# Redesigning a three-helix binder against a YdhG-like domain

The target is the YdhG-like domain-containing protein from Chloroflexota.

Target sequence: MTDKKIFTTIDEYISTFPGEIQAVLEKVRQTIRKAAPEAAETISYGIPTFNLNGKHLVFFAGWKHHLSLHPIPAGDEVFQQELSHYKRAKGTIQFPFDKPIPYDFVEQIVTLLQRESPEKER

Starting binder: GKKEELEKLIEEFREEMKKAEKKNKNYIKLFNEFDKMMKKLVKKAKKKGLTISENLQQKLFKDFADYN

A model of the two together, with the target as the first chain:
Amino acid sequence: MTDKKIFTTIDEYISTFPGEIQAVLEKVRQTIRKAAPEAAETISYGIPTFNLNGKHLVFFAGWKHHLSLHPIPAGDEVFQQELSHYKRAKGTIQFPFDKPIPYDFVEQIVTLLQRESPEKER
Amino acid sequence: GKKEELEKLIEEFREEMKKAEKKNKNYIKLFNEFDKMMKKLVKKAKKKGLTISENLQQKLFKDFADYN
């Protein structure tokens, strides 16, 4: 008996959700791919993960009533003002499924994560 | 026993992460620190003949990231 399935791909992970949620999660996935075309998909800590330069760039996950994105970049004051509209906890931002998902803001978050990630070789 | 040793290692991990959270308000760095600390936890457990399962790693990540 197995209480919890271990996923190895984002496709497999998304397939476990209701159909309308699958569409949302797939669009988040594609938004991240667009913003970070060099990042590689994987599963880490049981959730969808994109890796860049040997490090975790961004995680996302679906829950019963929201999706989460991790971590939150620092950004500037304008970014922080926009961020203030969403529930947050410990570097995690939540987007409720019963409201429009702000895909442009997700794209902005991923762009900032790339800029703020440490480690460029010189 | 072994169960008590595992619980002690996990508590030490949680305490170290709380210290990291107080010191570091840059979440990119904090999530990188979580990954480093998780690797250390897995290594310490292995040296003691213990296992940090994938389900436990996921729970520790969730406690750190979403649900406190």

Everything said here about structure and binding is a computed prediction; none of it has been measured in a laboratory.

## Helix 2 and helix 3 around Y45

Should D to E at position 35 be made, recognition of the target is predicted to deteriorate greatly. Binder D35, on helix 2, hydrogen-bonds to target Y45 and packs against target H56. The glutamate packs against both residues, but its hydrogen bond moves to H56 and the one to Y45 is lost. Both side chains are acidic, so the likely problem is length: the longer chain seems to carry the charge past its best position. The best design so far keeps D35.

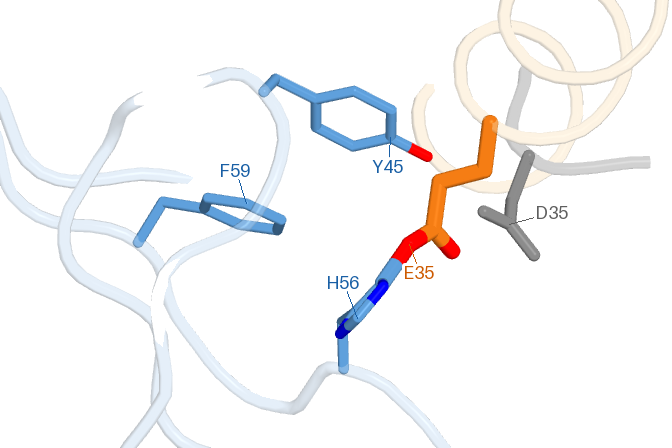
Close-up of D35E, with the old side chain in gray, the new one in orange and target residues Y45, H56 and F59 in blue. Here and below, any dashes link polar atoms that lie close in one sampled model; the description keeps to bonds found in a majority of the models.

It is through three substitutions, E to D at position 21, F to E at position 61 and D to E at position 66, that the binder is next modified, and its predicted affinity for the target falls sharply. In the best design so far, E21 on helix 1 forms a salt bridge with target K90, F61 on helix 3 packs against target Y45, I47 and F59, and D66 in the C-terminal loop hydrogen-bonds to target T92. The variant's placement on the target cannot be predicted reliably, so no new contacts can be described. Putting a charge where F61 meets nonpolar and aromatic residues is a plausible cause, but the three changes cannot be separated. None is kept.

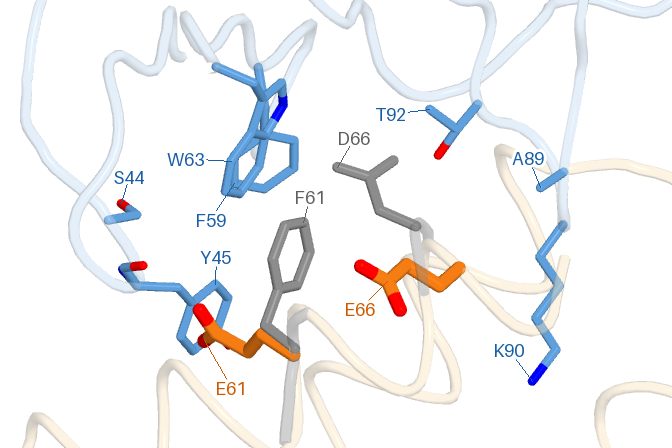
Close-up of F61E and D66E, laid onto the earlier design's pose, with target residues S44, Y45, F59, W63, A89, K90 and T92.

With D to W at position 63, the binder is expected to bind just as tightly. D63, on helix 3, only grazes target K90, and the tryptophan makes no lasting contact with the target at all. Nearby, the side chains of E54 and Q58 gain hydrogen bonds to the backbone of target G46, while Q57 takes over the packing on Y45 that Q58 gives up. A side chain so far from the surface probably has little to win or lose. D63 stays.

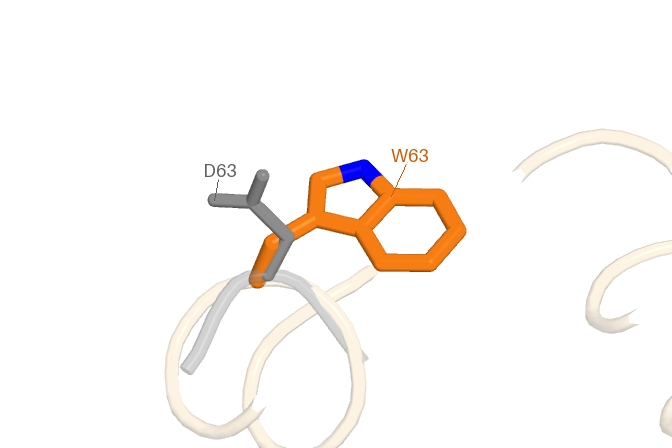
Close-up of D63W, where no target residue lies close enough to be drawn.

If F to Y at position 61 is made, binding to the target is likely to be much poorer. The tyrosine keeps all of the phenylalanine's packing on target Y45, I47 and F59, and adds both packing and a hydrogen bond to target H70. Elsewhere, the E21 salt bridge with K90 disappears, and F31 on helix 2 trades target G91 for H56. The added hydroxyl may be unwelcome in a largely nonpolar setting, though the local contacts alone would not foretell so large a drop. F61 is retained.

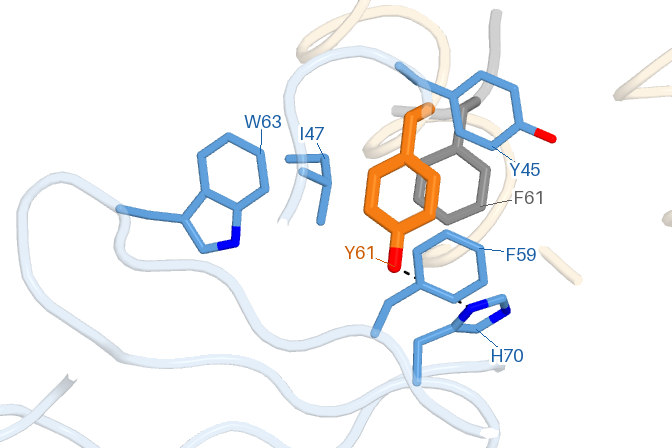
Close-up of F61Y, with target residues Y45, I47, F59, W63 and H70.

## The C-terminal loop and the outer side of helix 3

Substitution Y to I at position 67; predicted standing against the best design so far: matches it. Y67, in the C-terminal loop, packs on target W63. Isoleucine keeps that contact and reaches H70 as well. Packing here apparently does not depend on an aromatic ring, since a smaller nonpolar side chain does the same work. The change is not carried forward, so Y67 remains.

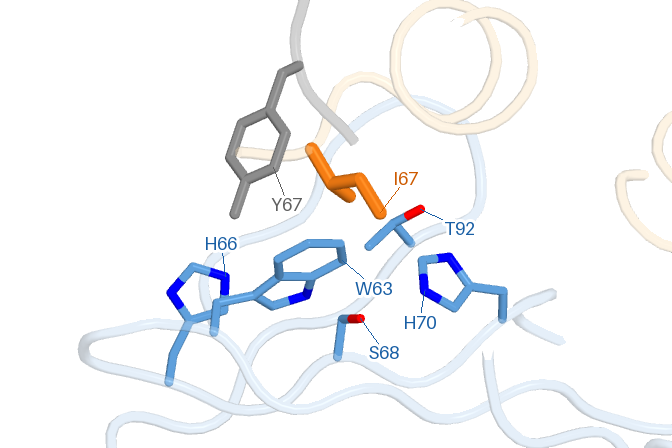
Close-up of Y67I, with target residues W63, H66, S68, H70 and T92.

Should Q to F at position 57 be made, recognition of the target is predicted to deteriorate. Q57, on helix 3, makes only marginal contact with target Y45. Phenylalanine packs fully on Y45, but neighboring Q58 loses its own packing there. The bulky newcomer probably displaces a neighbor rather than adding to it. Q57 stays.

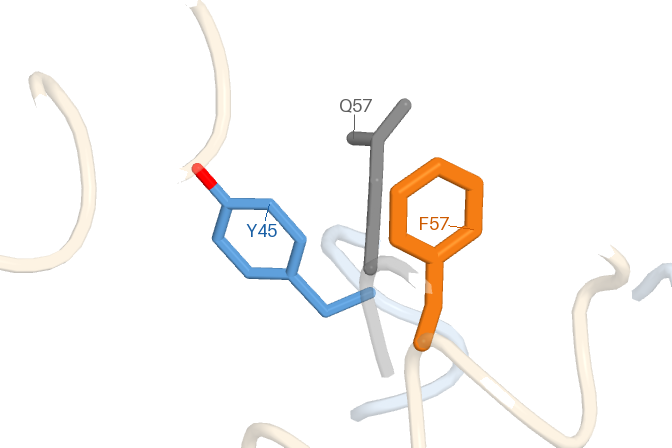
Close-up of Q57F, with target residue Y45.

It is through Y to E at position 27, F to L at position 61 and A to V at position 65 that the binder is modified, and its predicted affinity for the target falls steeply. Y27, on helix 2, packs on target K90 and G91; the glutamate keeps only faint contacts with P71, I72 and G91. At position 61, leucine holds Y45 but loses I47 and F59. At position 65, near the end of helix 3, alanine's backbone hydrogen bond to T92 gives way to one with the backbone of K90, while valine packs on H70 and T92. Lost aromatic packing at positions 27 and 61 may explain much of the drop, but no single change can be blamed. All three original residues remain.

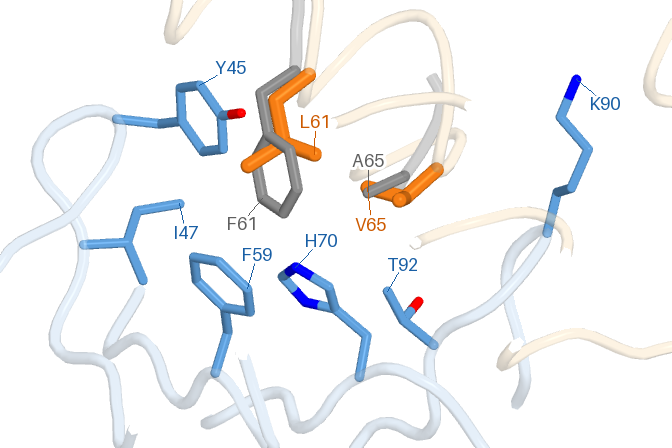
Close-up of F61L and A65V, with target residues Y45, I47, F59, H70, K90 and T92.

With A to V at position 20, the binder is expected to bind just as tightly. This helix 1 residue has no steady contact with the target before or after the change, which probably accounts for the indifference. A20 stays.

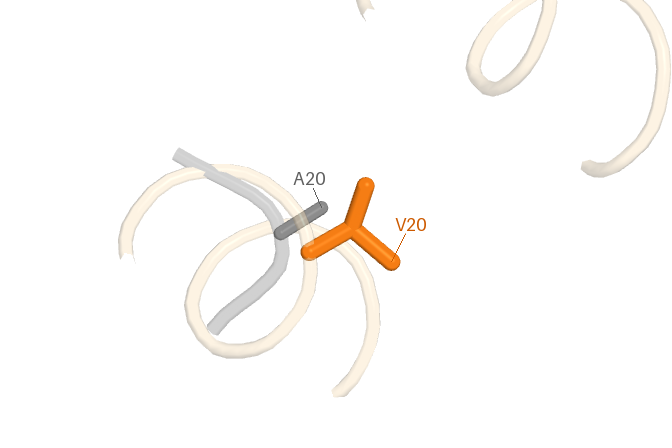
Close-up of A20V, where no target residue lies close enough to be drawn.

If N to Y at position 68 is made, binding to the target is likely to be poorer. N68, the last residue of the binder, has no steady contact; tyrosine only brushes target A89, while the side chain of Q58 gains a hydrogen bond to the backbone of G46. These contacts do not explain the decline. N68 is kept.

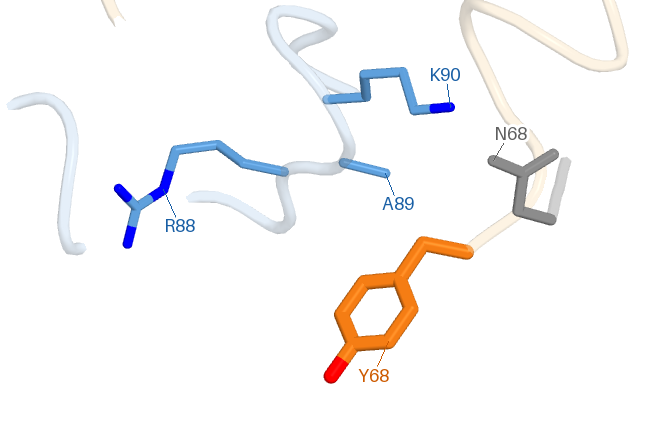
Close-up of N68Y, with target residues R88, A89 and K90.

## Helix 3 against Y45 and the target's N-terminal loop

Substitution Q to A at position 58; predicted standing against the best design so far: outperforms it. Both residues, on helix 3, pack on target Y45. With alanine in place, the side chain of N55 gains a hydrogen bond to the backbone of target K4, although F31 loses G91 and F61 loses I47. A small nonpolar residue perhaps suits the aromatic ring of Y45 better than a longer polar one. Q58A is carried forward in the new best design so far.

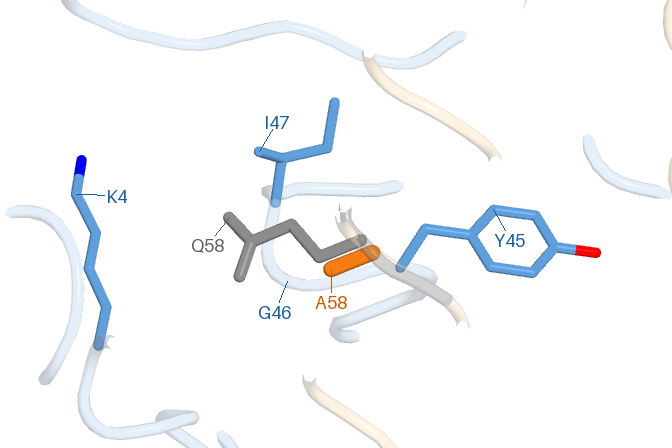
Close-up of Q58A, with target residues K4, Y45, G46 and I47.

Should I to F at position 28, Q to W at position 57 and K to V at position 62 be made together, recognition of the target is predicted to deteriorate greatly. I28, on helix 2, packs on target L113 and E116; phenylalanine moves to L57, S117 and P118. On helix 3, W57 packs on Y45 where Q57 barely reached it, and V62 keeps the packing of K62 on W63 while adding H70. The whole binder shifts on the target, and Y27 loses K90 and G91. Added bulk may force that shift, but its source cannot be isolated. None of the three is kept.

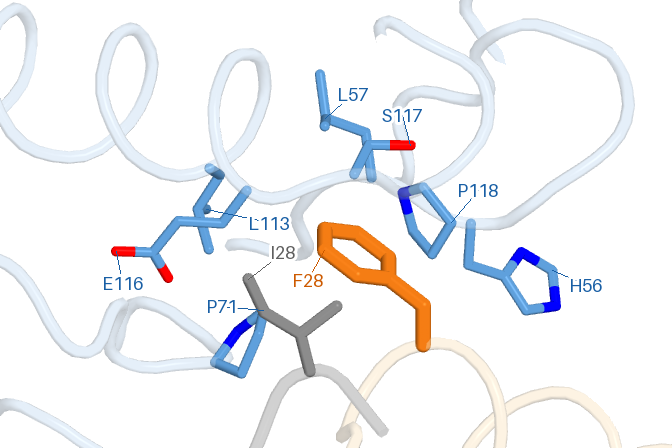
Close-up of I28F, with target residues H56, L57, P71, L113, E116, S117 and P118.

It is through N to Q at position 55 that the binder is modified, and its predicted affinity for the target holds steady. N55, on helix 3, uses its side chain to hydrogen-bond the backbone of target K4. The longer glutamine gives up that bond and packs on D3 and I6, an exchange that may roughly balance. N55 remains.

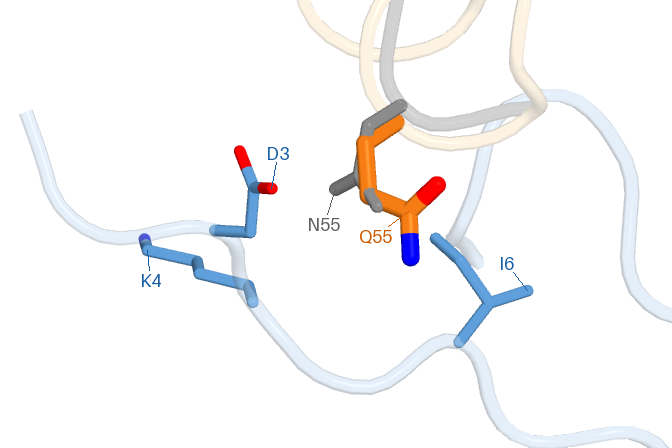
Close-up of N55Q, with target residues D3, K4 and I6.

## The C-terminal loop and the center of helix 2

With N to E at position 24, Y to I at position 67 and N to Q at position 68, the binder is expected to bind more tightly. Position 24, in the loop between helices 1 and 2, has no steady contact with either residue. In the C-terminal loop, I67 keeps the packing of Y67 on target W63 and H70 but loses T92, and Q68 touches W63 and H66 lightly where N68 had a backbone hydrogen bond to H66. Elsewhere, M38 gains packing on Y45 and F61 regains I47. That recovered nonpolar packing may help, but the gain belongs to the set, not to any one member. All three substitutions join Q58A in the best design so far.

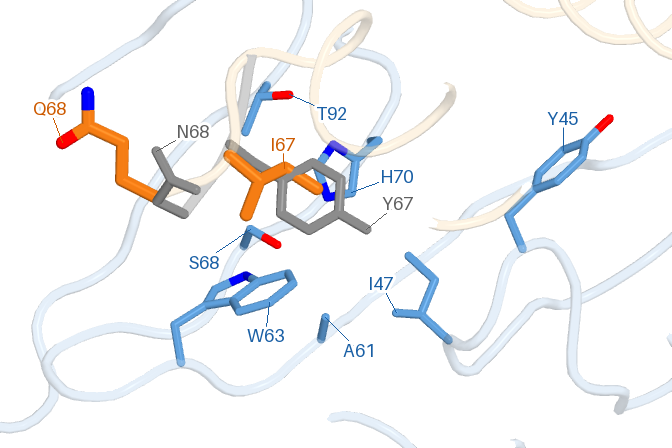
Close-up of Y67I and N68Q, with target residues Y45, I47, A61, W63, S68, H70 and T92.

If F to L at position 31 is made, binding to the target is likely to be better. F31, on helix 2, packs on target F59, H70, P71 and G91; leucine keeps all but G91. F61 and A65 both gain packing on H70, and the backbone of D63 gains a hydrogen bond to K90. The E21 salt bridge with K90 is lost, as are M38's packing on Y45 and I67's on W63. The smaller side chain possibly leaves room for its neighbors to close around H70. F31L is carried forward with the four earlier substitutions.

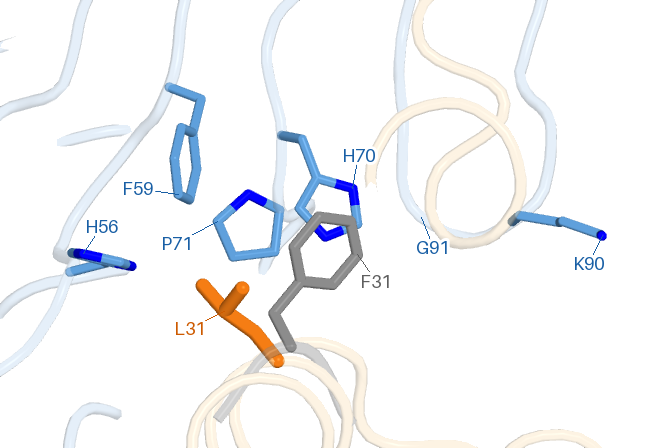
Close-up of F31L, with target residues H56, F59, H70, P71, K90 and G91.

Substitution set M to W at position 38, N to E at position 55 and D to I at position 66; predicted standing against the best design so far: underperforms it. On helix 2, W38 packs on target Y45, which M38 barely reached. On helix 3, E55 loses N55's contacts with D3 and K4, including the hydrogen bond. In the C-terminal loop, I66 still packs on A89 and K90, but without the negative charge that suits a lysine. The E21 salt bridge returns, yet A58 loses Y45, and L31 and F61 lose H70. The lost contacts may outweigh the new ones, though the three changes cannot be told apart. None is adopted.

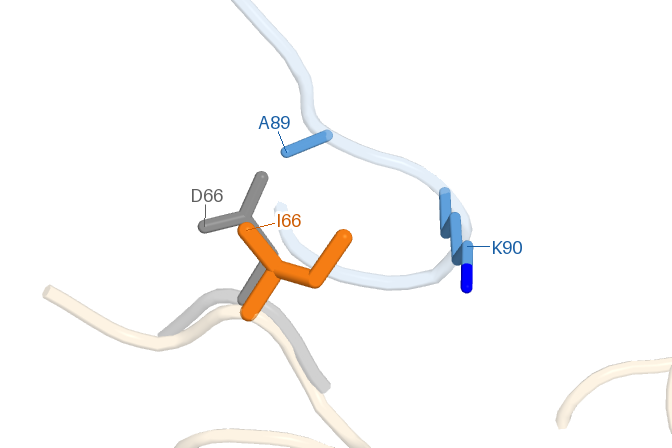
Close-up of D66I, with target residues A89 and K90.

Should I to L at position 67 be made, recognition of the target is predicted to continue unaltered. I67 now packs on target I47, S68 and T92. Leucine packs on I47, A61, W63 and S68, and its backbone hydrogen-bonds to W63 and S68, while L31 loses H70. The two side chains are similar in size and equally nonpolar, which probably explains the parity. I67 stays.

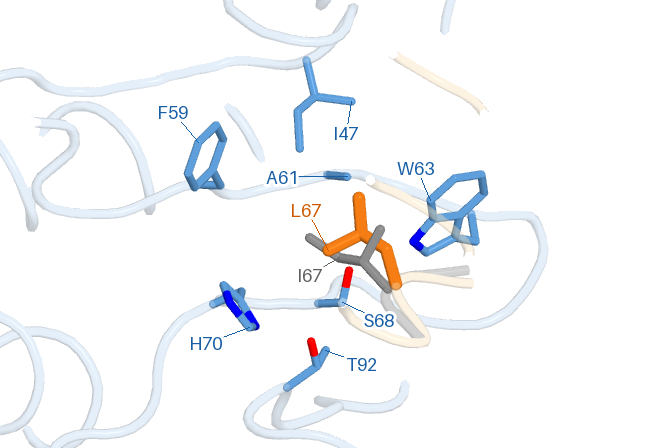
Close-up of I67L, with target residues I47, F59, A61, W63, S68, H70 and T92.

It is through Y to F at position 27 that the binder is modified, and its predicted affinity for the target holds steady. Both side chains pack on target K90 and G91, and I67 gains packing on W63. The aromatic ring evidently supplies what the model needs here, and the hydroxyl seems dispensable. Y27 is kept.

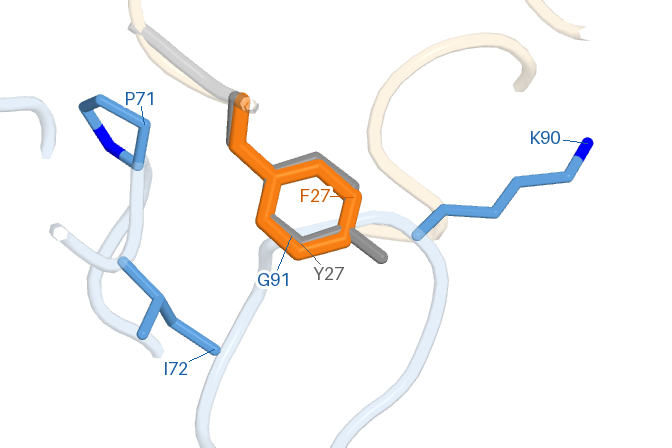
Close-up of Y27F, with target residues P71, I72, K90 and G91.

With D to E at position 66, the binder is expected to bind just as tightly. Either acid packs on target A89 and K90, and the shared negative charge near a lysine probably makes them interchangeable. D66 remains.

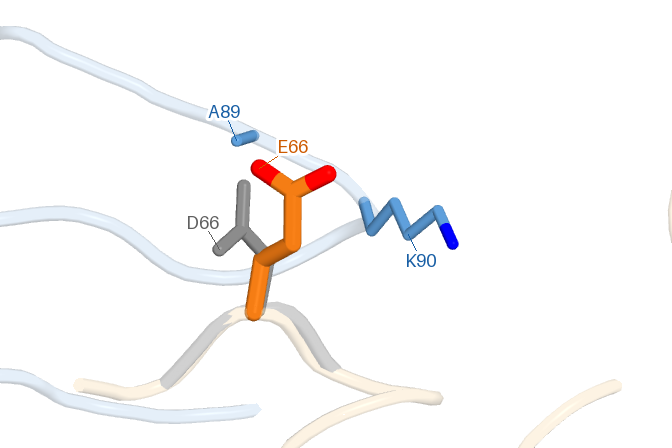
Close-up of D66E, with target residues A89 and K90.

## The assembled interface

The overall best design therefore carries N24E, F31L, Q58A, Y67I and N68Q, and is predicted to bind far better than the starting binder.

Final binder: GKKEELEKLIEEFREEMKKAEKKEKNYIKLLNEFDKMMKKLVKKAKKKGLTISENLQAKLFKDFADIQ

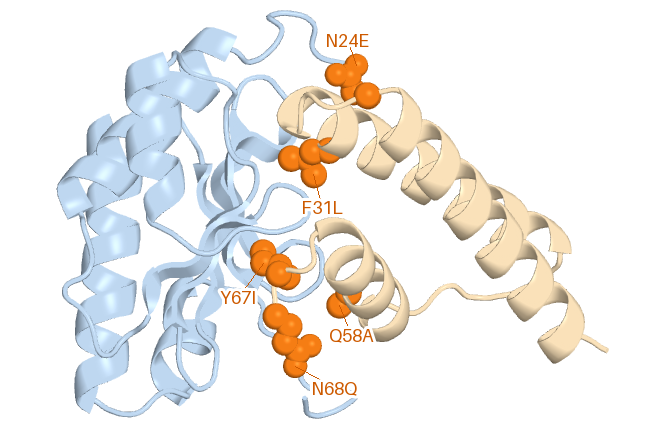
The whole final complex, with the target in pale blue, the binder in pale orange and the side chains that differ from the start shown as orange spheres.

## What this target wants from a binder

The predictions favor a nonpolar core in which binder L31 and F61 meet target F59 and H70, with F61 also covering Y45 and I47. Leucine is preferred to phenylalanine at position 31. Position 61 favors phenylalanine: tyrosine alone is predicted to be much poorer, while glutamate and leucine appear only in sets that fare badly.

Around target Y45, the preference is for a small residue at position 58 and an aspartate at position 35, whose extension to glutamate is costly. Added aromatic bulk at position 57 is best avoided: phenylalanine alone weakens predicted binding, and tryptophan belongs to a failing set.

Near target K90 and G91, position 27 wants an aromatic ring, with or without a hydroxyl; glutamate there is doubtful, having been tried only in combination. Position 66 accepts either acid, while isoleucine is under suspicion but untested alone. Isoleucine at position 28 meets L113 and E116, and the case against phenylalanine there is likewise clouded by its companions.

At the edges, position 55 tolerates asparagine or glutamine beside the target's N-terminal loop, and position 67 accepts tyrosine, isoleucine or leucine. Tyrosine is disfavored at position 68; glutamine there is part of a favorable set but has not been shown to help by itself. Positions 20 and 63 tolerate the changes tried.

Finally, a longer list of contacts is not a safer design. F61Y gains a hydrogen bond and is predicted to bind much worse, whereas F31L loses a salt bridge elsewhere and is predicted to bind better. For this target, the predictions favor side chains that fit together over any single added contact.